How can a binder cover a greasy patch while also satisfying the charges at its edges? That was the problem posed by this site on a SpoIIAA-like protein from Flavobacteriaceae, where a helix and a strand presented hydrophobic side chains between glutamates and a lysine.

The target sequence was: MKTLSPRKTISLKFATLYIYENYAVSSINEGVVFDTQELEQFQEVFAIYFPNKPFGLIADRENDYTVNPVCYAANNEIKNLVGMAVLCYTEANYETAKFTKPFFNKPLEGFFSFEECITWIKHLLPQ

The starting binder, a nanobody, was: DVQLVESGGGLVQPGGSLRLSCAASESISSGKAMAWYRQGPGEQRELVAVIFAGDITDYADSVKGRFTISRDNAKNMVYLLMSNLRPEDTAVYYCNRRPLAPWGQGTQVTVSS

Here is the predicted structure of the unmutated complex.
């Protein structure tokens, strides 16, 4: 079933992370260039709230931001991340998600609704 | 990796205050999270407070408004200021980078009438 509110909301300078039981939603601010420093901050948050616990990430693309592709390749440091769903609002968002897949070492898929993202993430989580 | 040593615990009356200290063996990047946990008698260890980059903080509901986490990067120190202490705050308090990192000995806080 859908959750009404996150367990925690962490407001970083460049993004907001909404923390749920077994997934997080990232809302990166308009115009941000997401690079390794930003990734480190995400990793620190995830390490606190998902210690040795499988979780998925929903990347909300409502705001227009850029991700340095090396950040996708660095995902091996987040061993318990099972995959990434990209919440798309435009066809361009979806095409960018497809382009991104080869850089990401875990499942990554684009969807046009939040409910699709959650359903897909649930299929990646252990039982 | 970095060694963390807790101190500042003790016996205090209900309503009292106490400041815990966490000394790091070497400089810790301001981009790293630092946290306080506690474990009461017969209980699981729980997150009490965390401080992230840019001094963004989060607290357990049971201590929000009474406890304050802070850090002094120049001194390699993390602090937990505890105010209006209650008997249920009795626990061994630990500082750590994250739950999967090695735990230190902790520092005992006892709140008793």
């Amino acid at each position: 079933m859908k959750t009404l509110s996150p367990r925690k909301t962490i407001s970083l300078k460049f993004a907001t992370l909404y923390i749920y039981e077994n997934y997080a939603v990232s809302s990166i601010n308009e115009g941000v260039v997401f690079d390794t420093q930003e990734l480190e901050q995400f990793q620190e948050v995830f390490a606190i709230y998902f210690p040795n616990k499988p979780f998925g990430l929903i990347a909300d693309r409502e705001n227009d931001y850029t991700v340095n592709p090396v950040c996708y390749a660095a995902n091996n440091e987040i061993k318990n991340l099972v995959g990434m769903a990209v919440l798309c609002y435009t066809e361009a968002n979806y095409e960018t998600a497809k382009f991104t897949k080869p850089f990401f070492n875990k499942p990554l898929e684009g969807f046009f609704s939040f409910e699709e993202c959650i359903t897909w993430i649930k299929h990646l989580l252990p039982q | 990796d970095v060694q963390l040593v807790e101190s500042g615990g003790g016996l205090v009356q209900p309503g009292g205050s106490l400041r815990l200290s966490c000394a790091a063996s070497e400089s810790i990047s301001s981009g790293k999270a630092m946290a306080w946990y506690r474990q009461g008698p017969g209980e699981q260890r729980e997150l009490v407070a965390v401080i992230f980059a840019g001094d963004i903080t989060d607290y357990a509901d049971s201590v929000k408004g009474r406890f304050t986490i802070s850090r002094d990067n120049a001194k390699n120190m993390v602090y937990l200021l505890m105010s209006n202490l209650r008997p249920e705050d009795t626990a061994v308090y630990y500082c750590n980078r994250r739950p999967l990192a090695p735990w230190g000995q902790g520092t005992q806080v006892t709140v008793s009438s």

All structures and outcomes here were computed predictions, and no affinity was measured. Numbering ran sequentially along each chain, without an antibody scheme.

In the starting model, the binder's CDR1 faced the target's Glu40 and Glu44, CDR2 reached from the helix to the strand, and CDR3 lay along the helix end and the following loop. Each round was built on, and compared with, the best design so far, the parent sequence.

The first round changed alanine 33 to lysine in CDR1. The alanine rested against the target's Ile48, and its backbone hydrogen-bonded to Glu44. The modelled interaction got much weaker, and the binder could no longer be placed reliably. Despite the nearby acid, there was probably no room for so long a side chain.

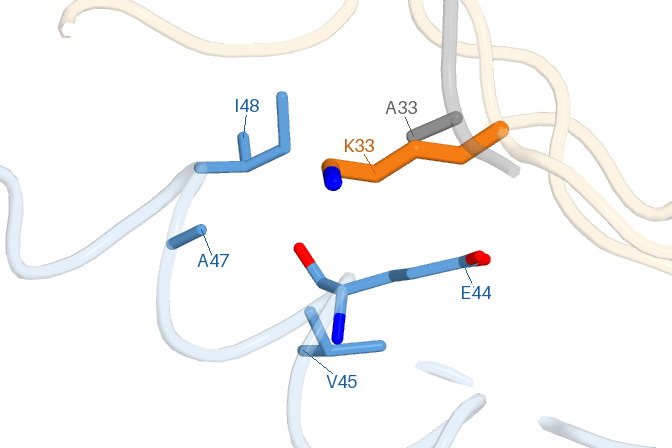
Alanine 33 to lysine, with the old side chain in gray, the new one in orange, and target Glu44, Val45, Ala47 and Ile48 in blue. Each close-up shows one of several predicted models, with close polar atoms joined by dashes; the description keeps to bonds found in a majority of the models.

Round two combined glycine 31 to arginine, arginine 97 to asparagine and leucine 100 to arginine. On the target, the glycine had grazed Glu40 and Glu44, the arginine had formed a salt bridge with Glu44, and the leucine had covered Pro51 and Asn52. The variant underperformed in silico. Binder Arg31 paired with target Glu40, but Asn97 only brushed the target and Arg100 found no lasting partner. Binder Arg98 also picked up target Glu44, and binder Ile56 met target Leu12. The CDR3 losses may have outweighed these gains, though no substitution was isolated.

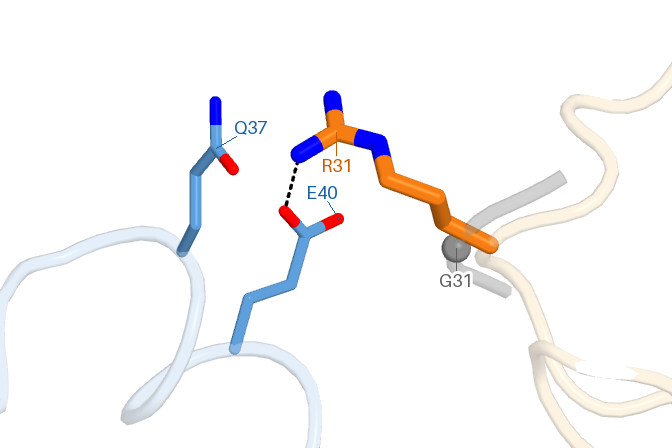
Glycine 31 to arginine, beside target Gln37 and Glu40.

Next came lysine 32 to tyrosine, at a CDR1 position that formed salt bridges with the target's Glu40 and Glu44. This was predicted to diminish binding sharply. No dependable arrangement of the complex emerged, presumably because a neutral ring could not replace a positive charge between two acids.

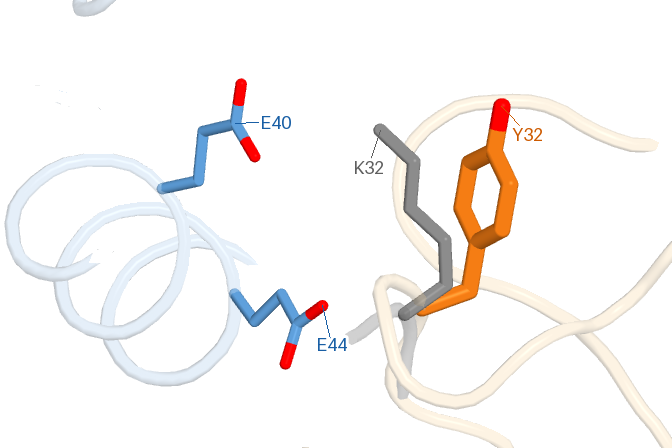
Lysine 32 to tyrosine, with target Glu40 and Glu44.

Round four made three substitutions: alanine 33 to serine, isoleucine 56 to serine and leucine 100 to isoleucine. The alanine had contacted target Glu44 and Ile48, the isoleucine had skimmed Ile10 and Ser11, and the leucine had lain against Pro51 and Asn52. The modelled interface deteriorated severely, leaving the binder's position uncertain. Placing hydroxyls beside hydrophobic surface may have been costly, but the blame could not be divided.

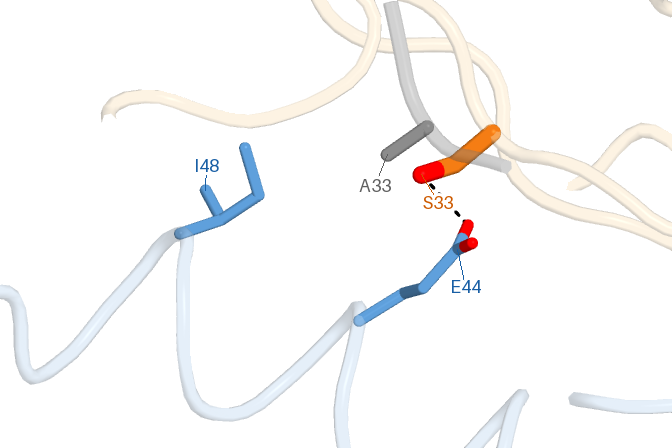
Alanine 33 to serine, near target Glu44 and Ile48.

Round five brought glycine 31 to valine, alanine 53 to proline and aspartate 58 to glycine. The glycine had lightly touched the target's glutamates, and the alanine had leaned on its Gln41. The aspartate, in CDR2, had formed a salt bridge with target Lys8, packed against Ile10 and hydrogen-bonded to Tyr49. The set was predicted to be strongly deleterious, and gave no trustworthy binding geometry. Removing the carboxylate was one plausible cause, and restricting the loops' backbones was another.

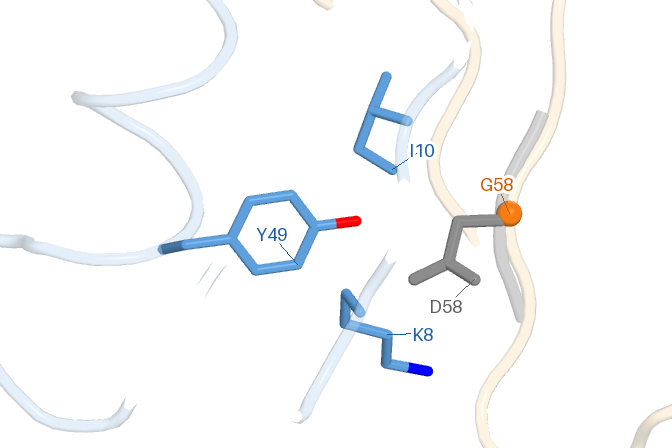
Aspartate 58 to glycine, superimposed on the parent's pose, with target Lys8, Ile10 and Tyr49.

In round six the substitution was tyrosine 59 to aspartate, where the binder's backbone hydrogen-bonded to target Lys8. It was predicted to be neutral, and the parent sequence was kept. The bond survived, and binder Leu47 gained contact with target Ile48. A main-chain interaction probably depended little on the side chain.

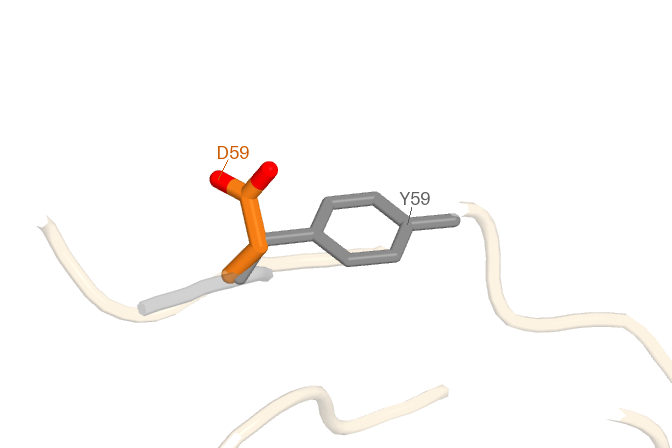
Tyrosine 59 to aspartate, with no target residue close enough to draw.

Round seven changed valine 50 to threonine, at a CDR2 position pressed against target Ile48. The modelled interaction became far weaker, with no well-defined complex. Threonine has almost the shape of valine, so the likely trouble was polarity: a hydroxyl in place of a methyl would find no hydrogen-bond partner on an isoleucine side chain.

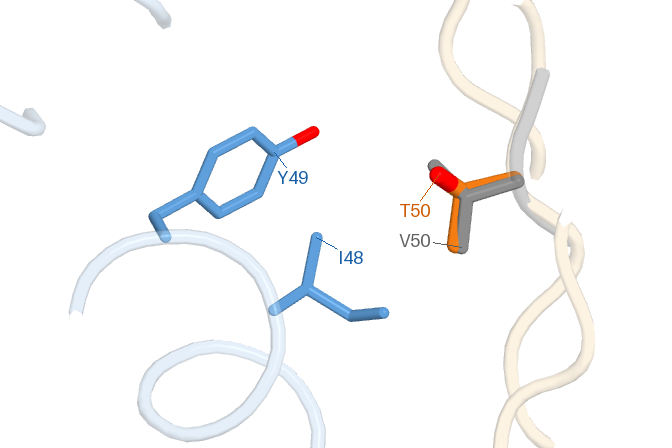
Valine 50 to threonine, alongside target Ile48 and Tyr49.

The eighth round tried aspartate 58 to glutamate, lengthening the side chain that engaged target Lys8, Ile10 and Tyr49. It underperformed in silico by a wide margin. Glu58 kept the salt bridge and the contact with target Ile10, but lost its packing against Lys8 and the hydrogen bond to Tyr49. That suggested the carboxylate's exact reach mattered, beyond its charge.

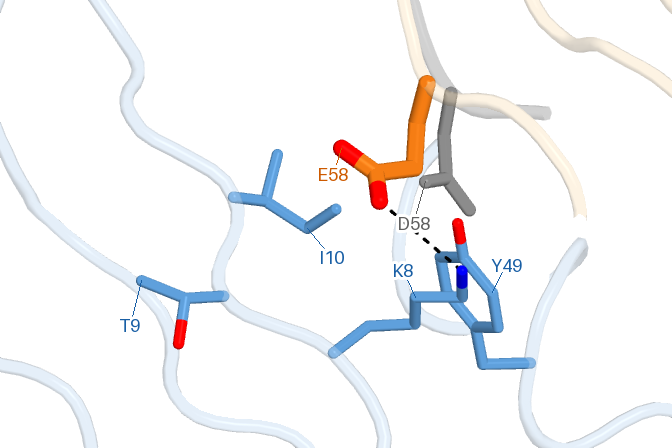
Aspartate 58 to glutamate, with target Lys8, Thr9, Ile10 and Tyr49.

Round nine joined lysine 32 to tyrosine with phenylalanine 52 to methionine and isoleucine 56 to histidine. The lysine had paired with the target's glutamates, the phenylalanine had nestled among its Ile10, Val45, Ile48 and Tyr49, and the isoleucine had just reached its strand. The modelled interface deteriorated greatly, and no reliable contacts could be read. This was consistent with round three, where Tyr32 alone had done similar damage.

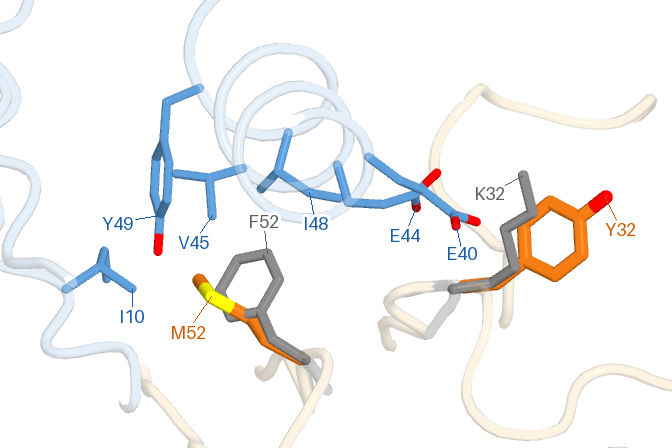
Phenylalanine 52 to methionine and lysine 32 to tyrosine, overlaid on the parent's pose, with target Ile10, Glu40, Glu44, Val45, Ile48 and Tyr49.

Round ten took phenylalanine 52 to methionine by itself, in that same hydrophobic patch between helix and strand. The substitution was predicted to be highly deleterious, and the binder found no convincing placement. Methionine is also nonpolar, but its thin, flexible chain probably could not fill the space as a broad, rigid ring did.

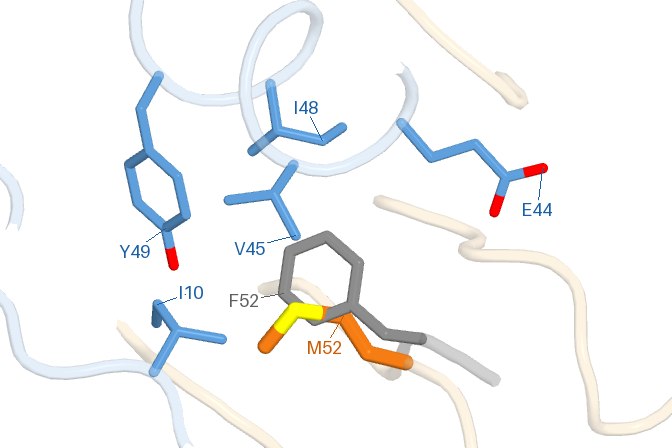
Phenylalanine 52 to methionine, among target Ile10, Val45, Ile48 and Tyr49.

Round eleven changed proline 99 to isoleucine in CDR3, where the proline touched target Ile48 and Pro51. The modelled interaction weakened markedly. Ile99 retained only the contact with target Pro51, and binder Ala33 also came off target Ile48, although binder Arg98 gained a salt bridge to target Glu44. The proline ring may have been holding the loop in shape.

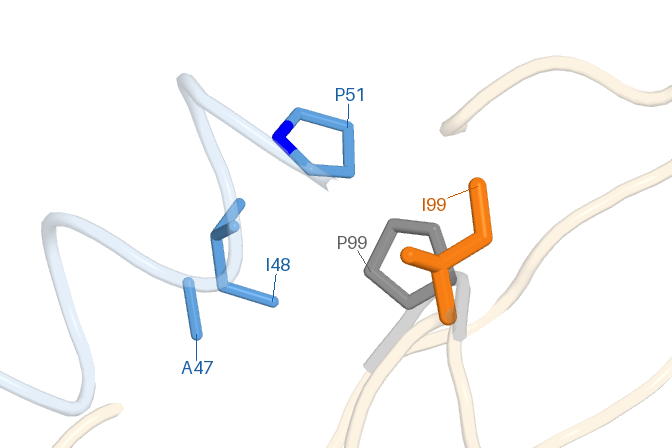
Proline 99 to isoleucine, near target Ala47, Ile48 and Pro51.

Round twelve changed arginine 98 to asparagine, at the neighbouring position, which rested on target Ala47. This was predicted to boost binding, and the variant became the parent sequence. Asn98 still lay against that alanine, while binder Pro99 lost its contact with target Ile48. The contacts did not explain the gain, though a short, neutral side chain may have suited this small nonpolar spot better.

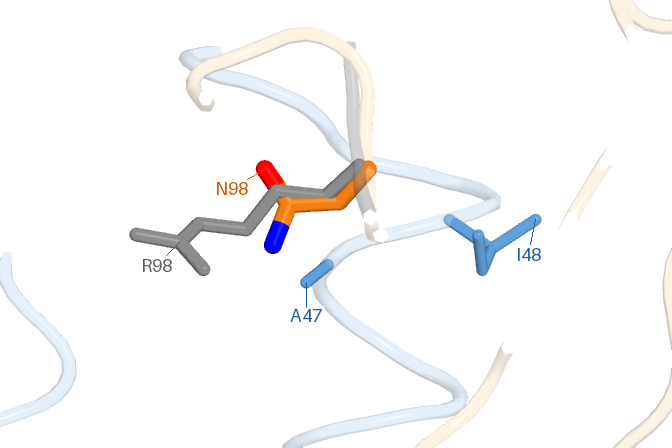
Arginine 98 to asparagine, beside target Ala47 and Ile48.

With Asn98 in place, round thirteen tried alanine 33 to proline, at the residue whose backbone bonded to target Glu44. The modelled interface deteriorated sharply. Pro33 touched the glutamate without a hydrogen bond, and binder Ala53 parted from target Gln41. Proline has no amide hydrogen to donate, which probably accounted for the missing bond.

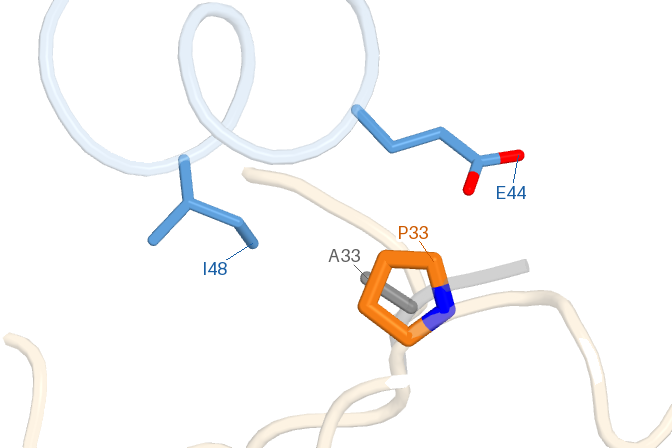
Alanine 33 to proline, with target Glu44 and Ile48.

Round fourteen altered CDR2 with valine 50 to isoleucine, phenylalanine 52 to leucine and aspartate 58 to serine. Together, the old residues had covered the target's hydrophobic patch and held its Lys8 and Tyr49. The combination was predicted to diminish binding drastically, and the complex had no settled geometry. Losing the ring and the carboxylate were both plausible causes, but their effects could not be separated from the extra bulk of Ile50.

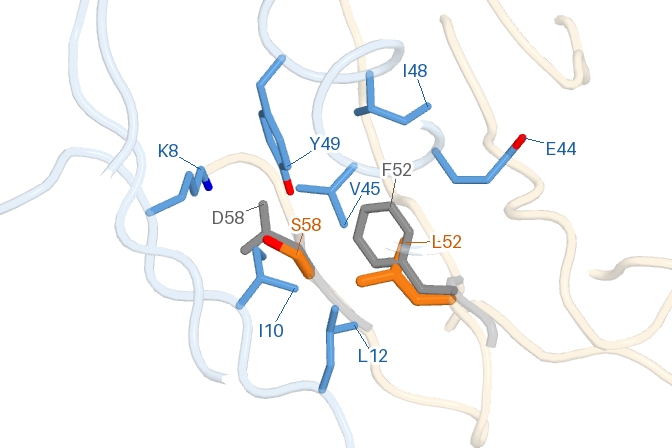
Phenylalanine 52 to leucine and aspartate 58 to serine, placed on the parent's pose, with target residues including Lys8, Ile10, Val45, Ile48 and Tyr49.

In round fifteen came leucine 100 to threonine. In the current parent, this CDR3 leucine lay against target Asn52. The modelled interaction got stronger, and the substitution was carried forward. Thr100 sat against target Pro51 instead, so perhaps a smaller, partly polar residue fitted this edge of the site more comfortably.

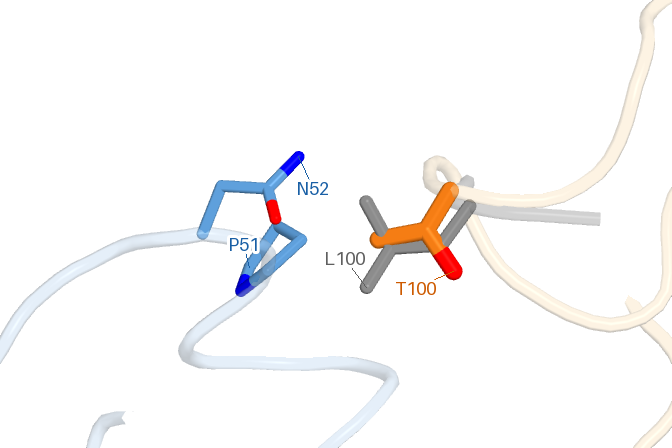
Leucine 100 to threonine, next to target Pro51 and Asn52.

Round sixteen combined glycine 31 to leucine, glycine 54 to glutamate and isoleucine 56 to valine. The first glycine had grazed target Glu40 and Glu44, the second had made no consistent contact, and the isoleucine had brushed target Ile10 and Ser11. The variant outperformed its parent in silico, and all three substitutions were kept. Leu31 spread across target Gln37, Glu40 and Gln41, and Val56 settled against target Ser11 and Leu12. Glu54 had no regular partner, and binder Leu47 lost a contact with target Ile48. Added packing at both margins probably helped, though no single substitution could be credited.

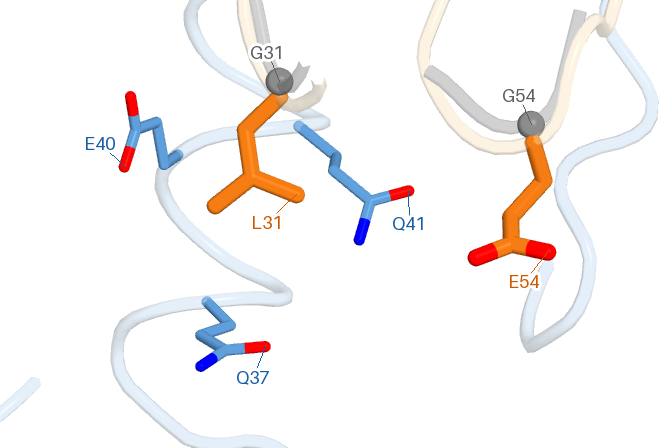
Glycine 31 to leucine and glycine 54 to glutamate, with target Gln37, Glu40 and Gln41.

That design was the best overall, with a confidently modelled interface and a predicted interaction far stronger than at the start. Its sequence was: DVQLVESGGGLVQPGGSLRLSCAASESISSLKAMAWYRQGPGEQRELVAVIFAEDVTDYADSVKGRFTISRDNAKNMVYLLMSNLRPEDTAVYYCNRNPTAPWGQGTQVTVSS

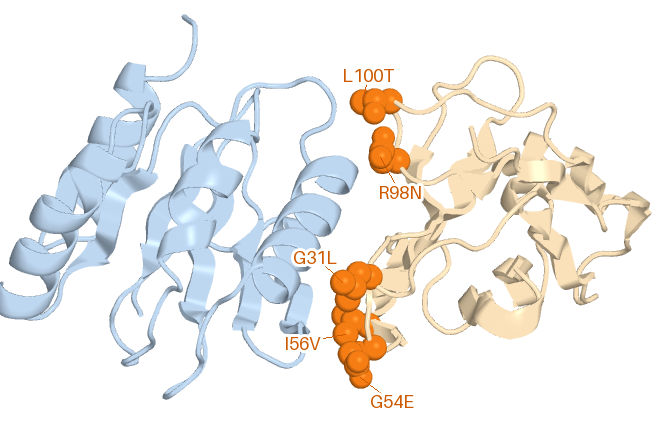
The whole final complex, with the target in pale blue, the binder in pale orange, and side chains that differ from the start as orange spheres.

What, then, did this target want from a binder? The predictions favored a nonpolar centre, with the binder's aromatic Phe52 between helix and strand and its Val50 on target Ile48. Around that centre they favored a positive Lys32 for target Glu40 and Glu44, a small Ala33 with its backbone free to hydrogen-bond, and a short, acidic Asp58 reaching both target Lys8 and Tyr49. In CDR3 they preferred Pro99, flanked by the compact, uncharged Asn98 and Thr100. Aliphatic Leu31 and Val56 extended the packing, though they were tested only as a set with Glu54.

The things to avoid, by these predictions, were bulk or proline at binder position 33, loss of the charge at 32, and replacement of the proline at 99. Even mild-looking substitutions in the core, such as threonine at 50, methionine at 52 or glutamate at 58, were very costly in the models, whose gains came at the rim of the interface.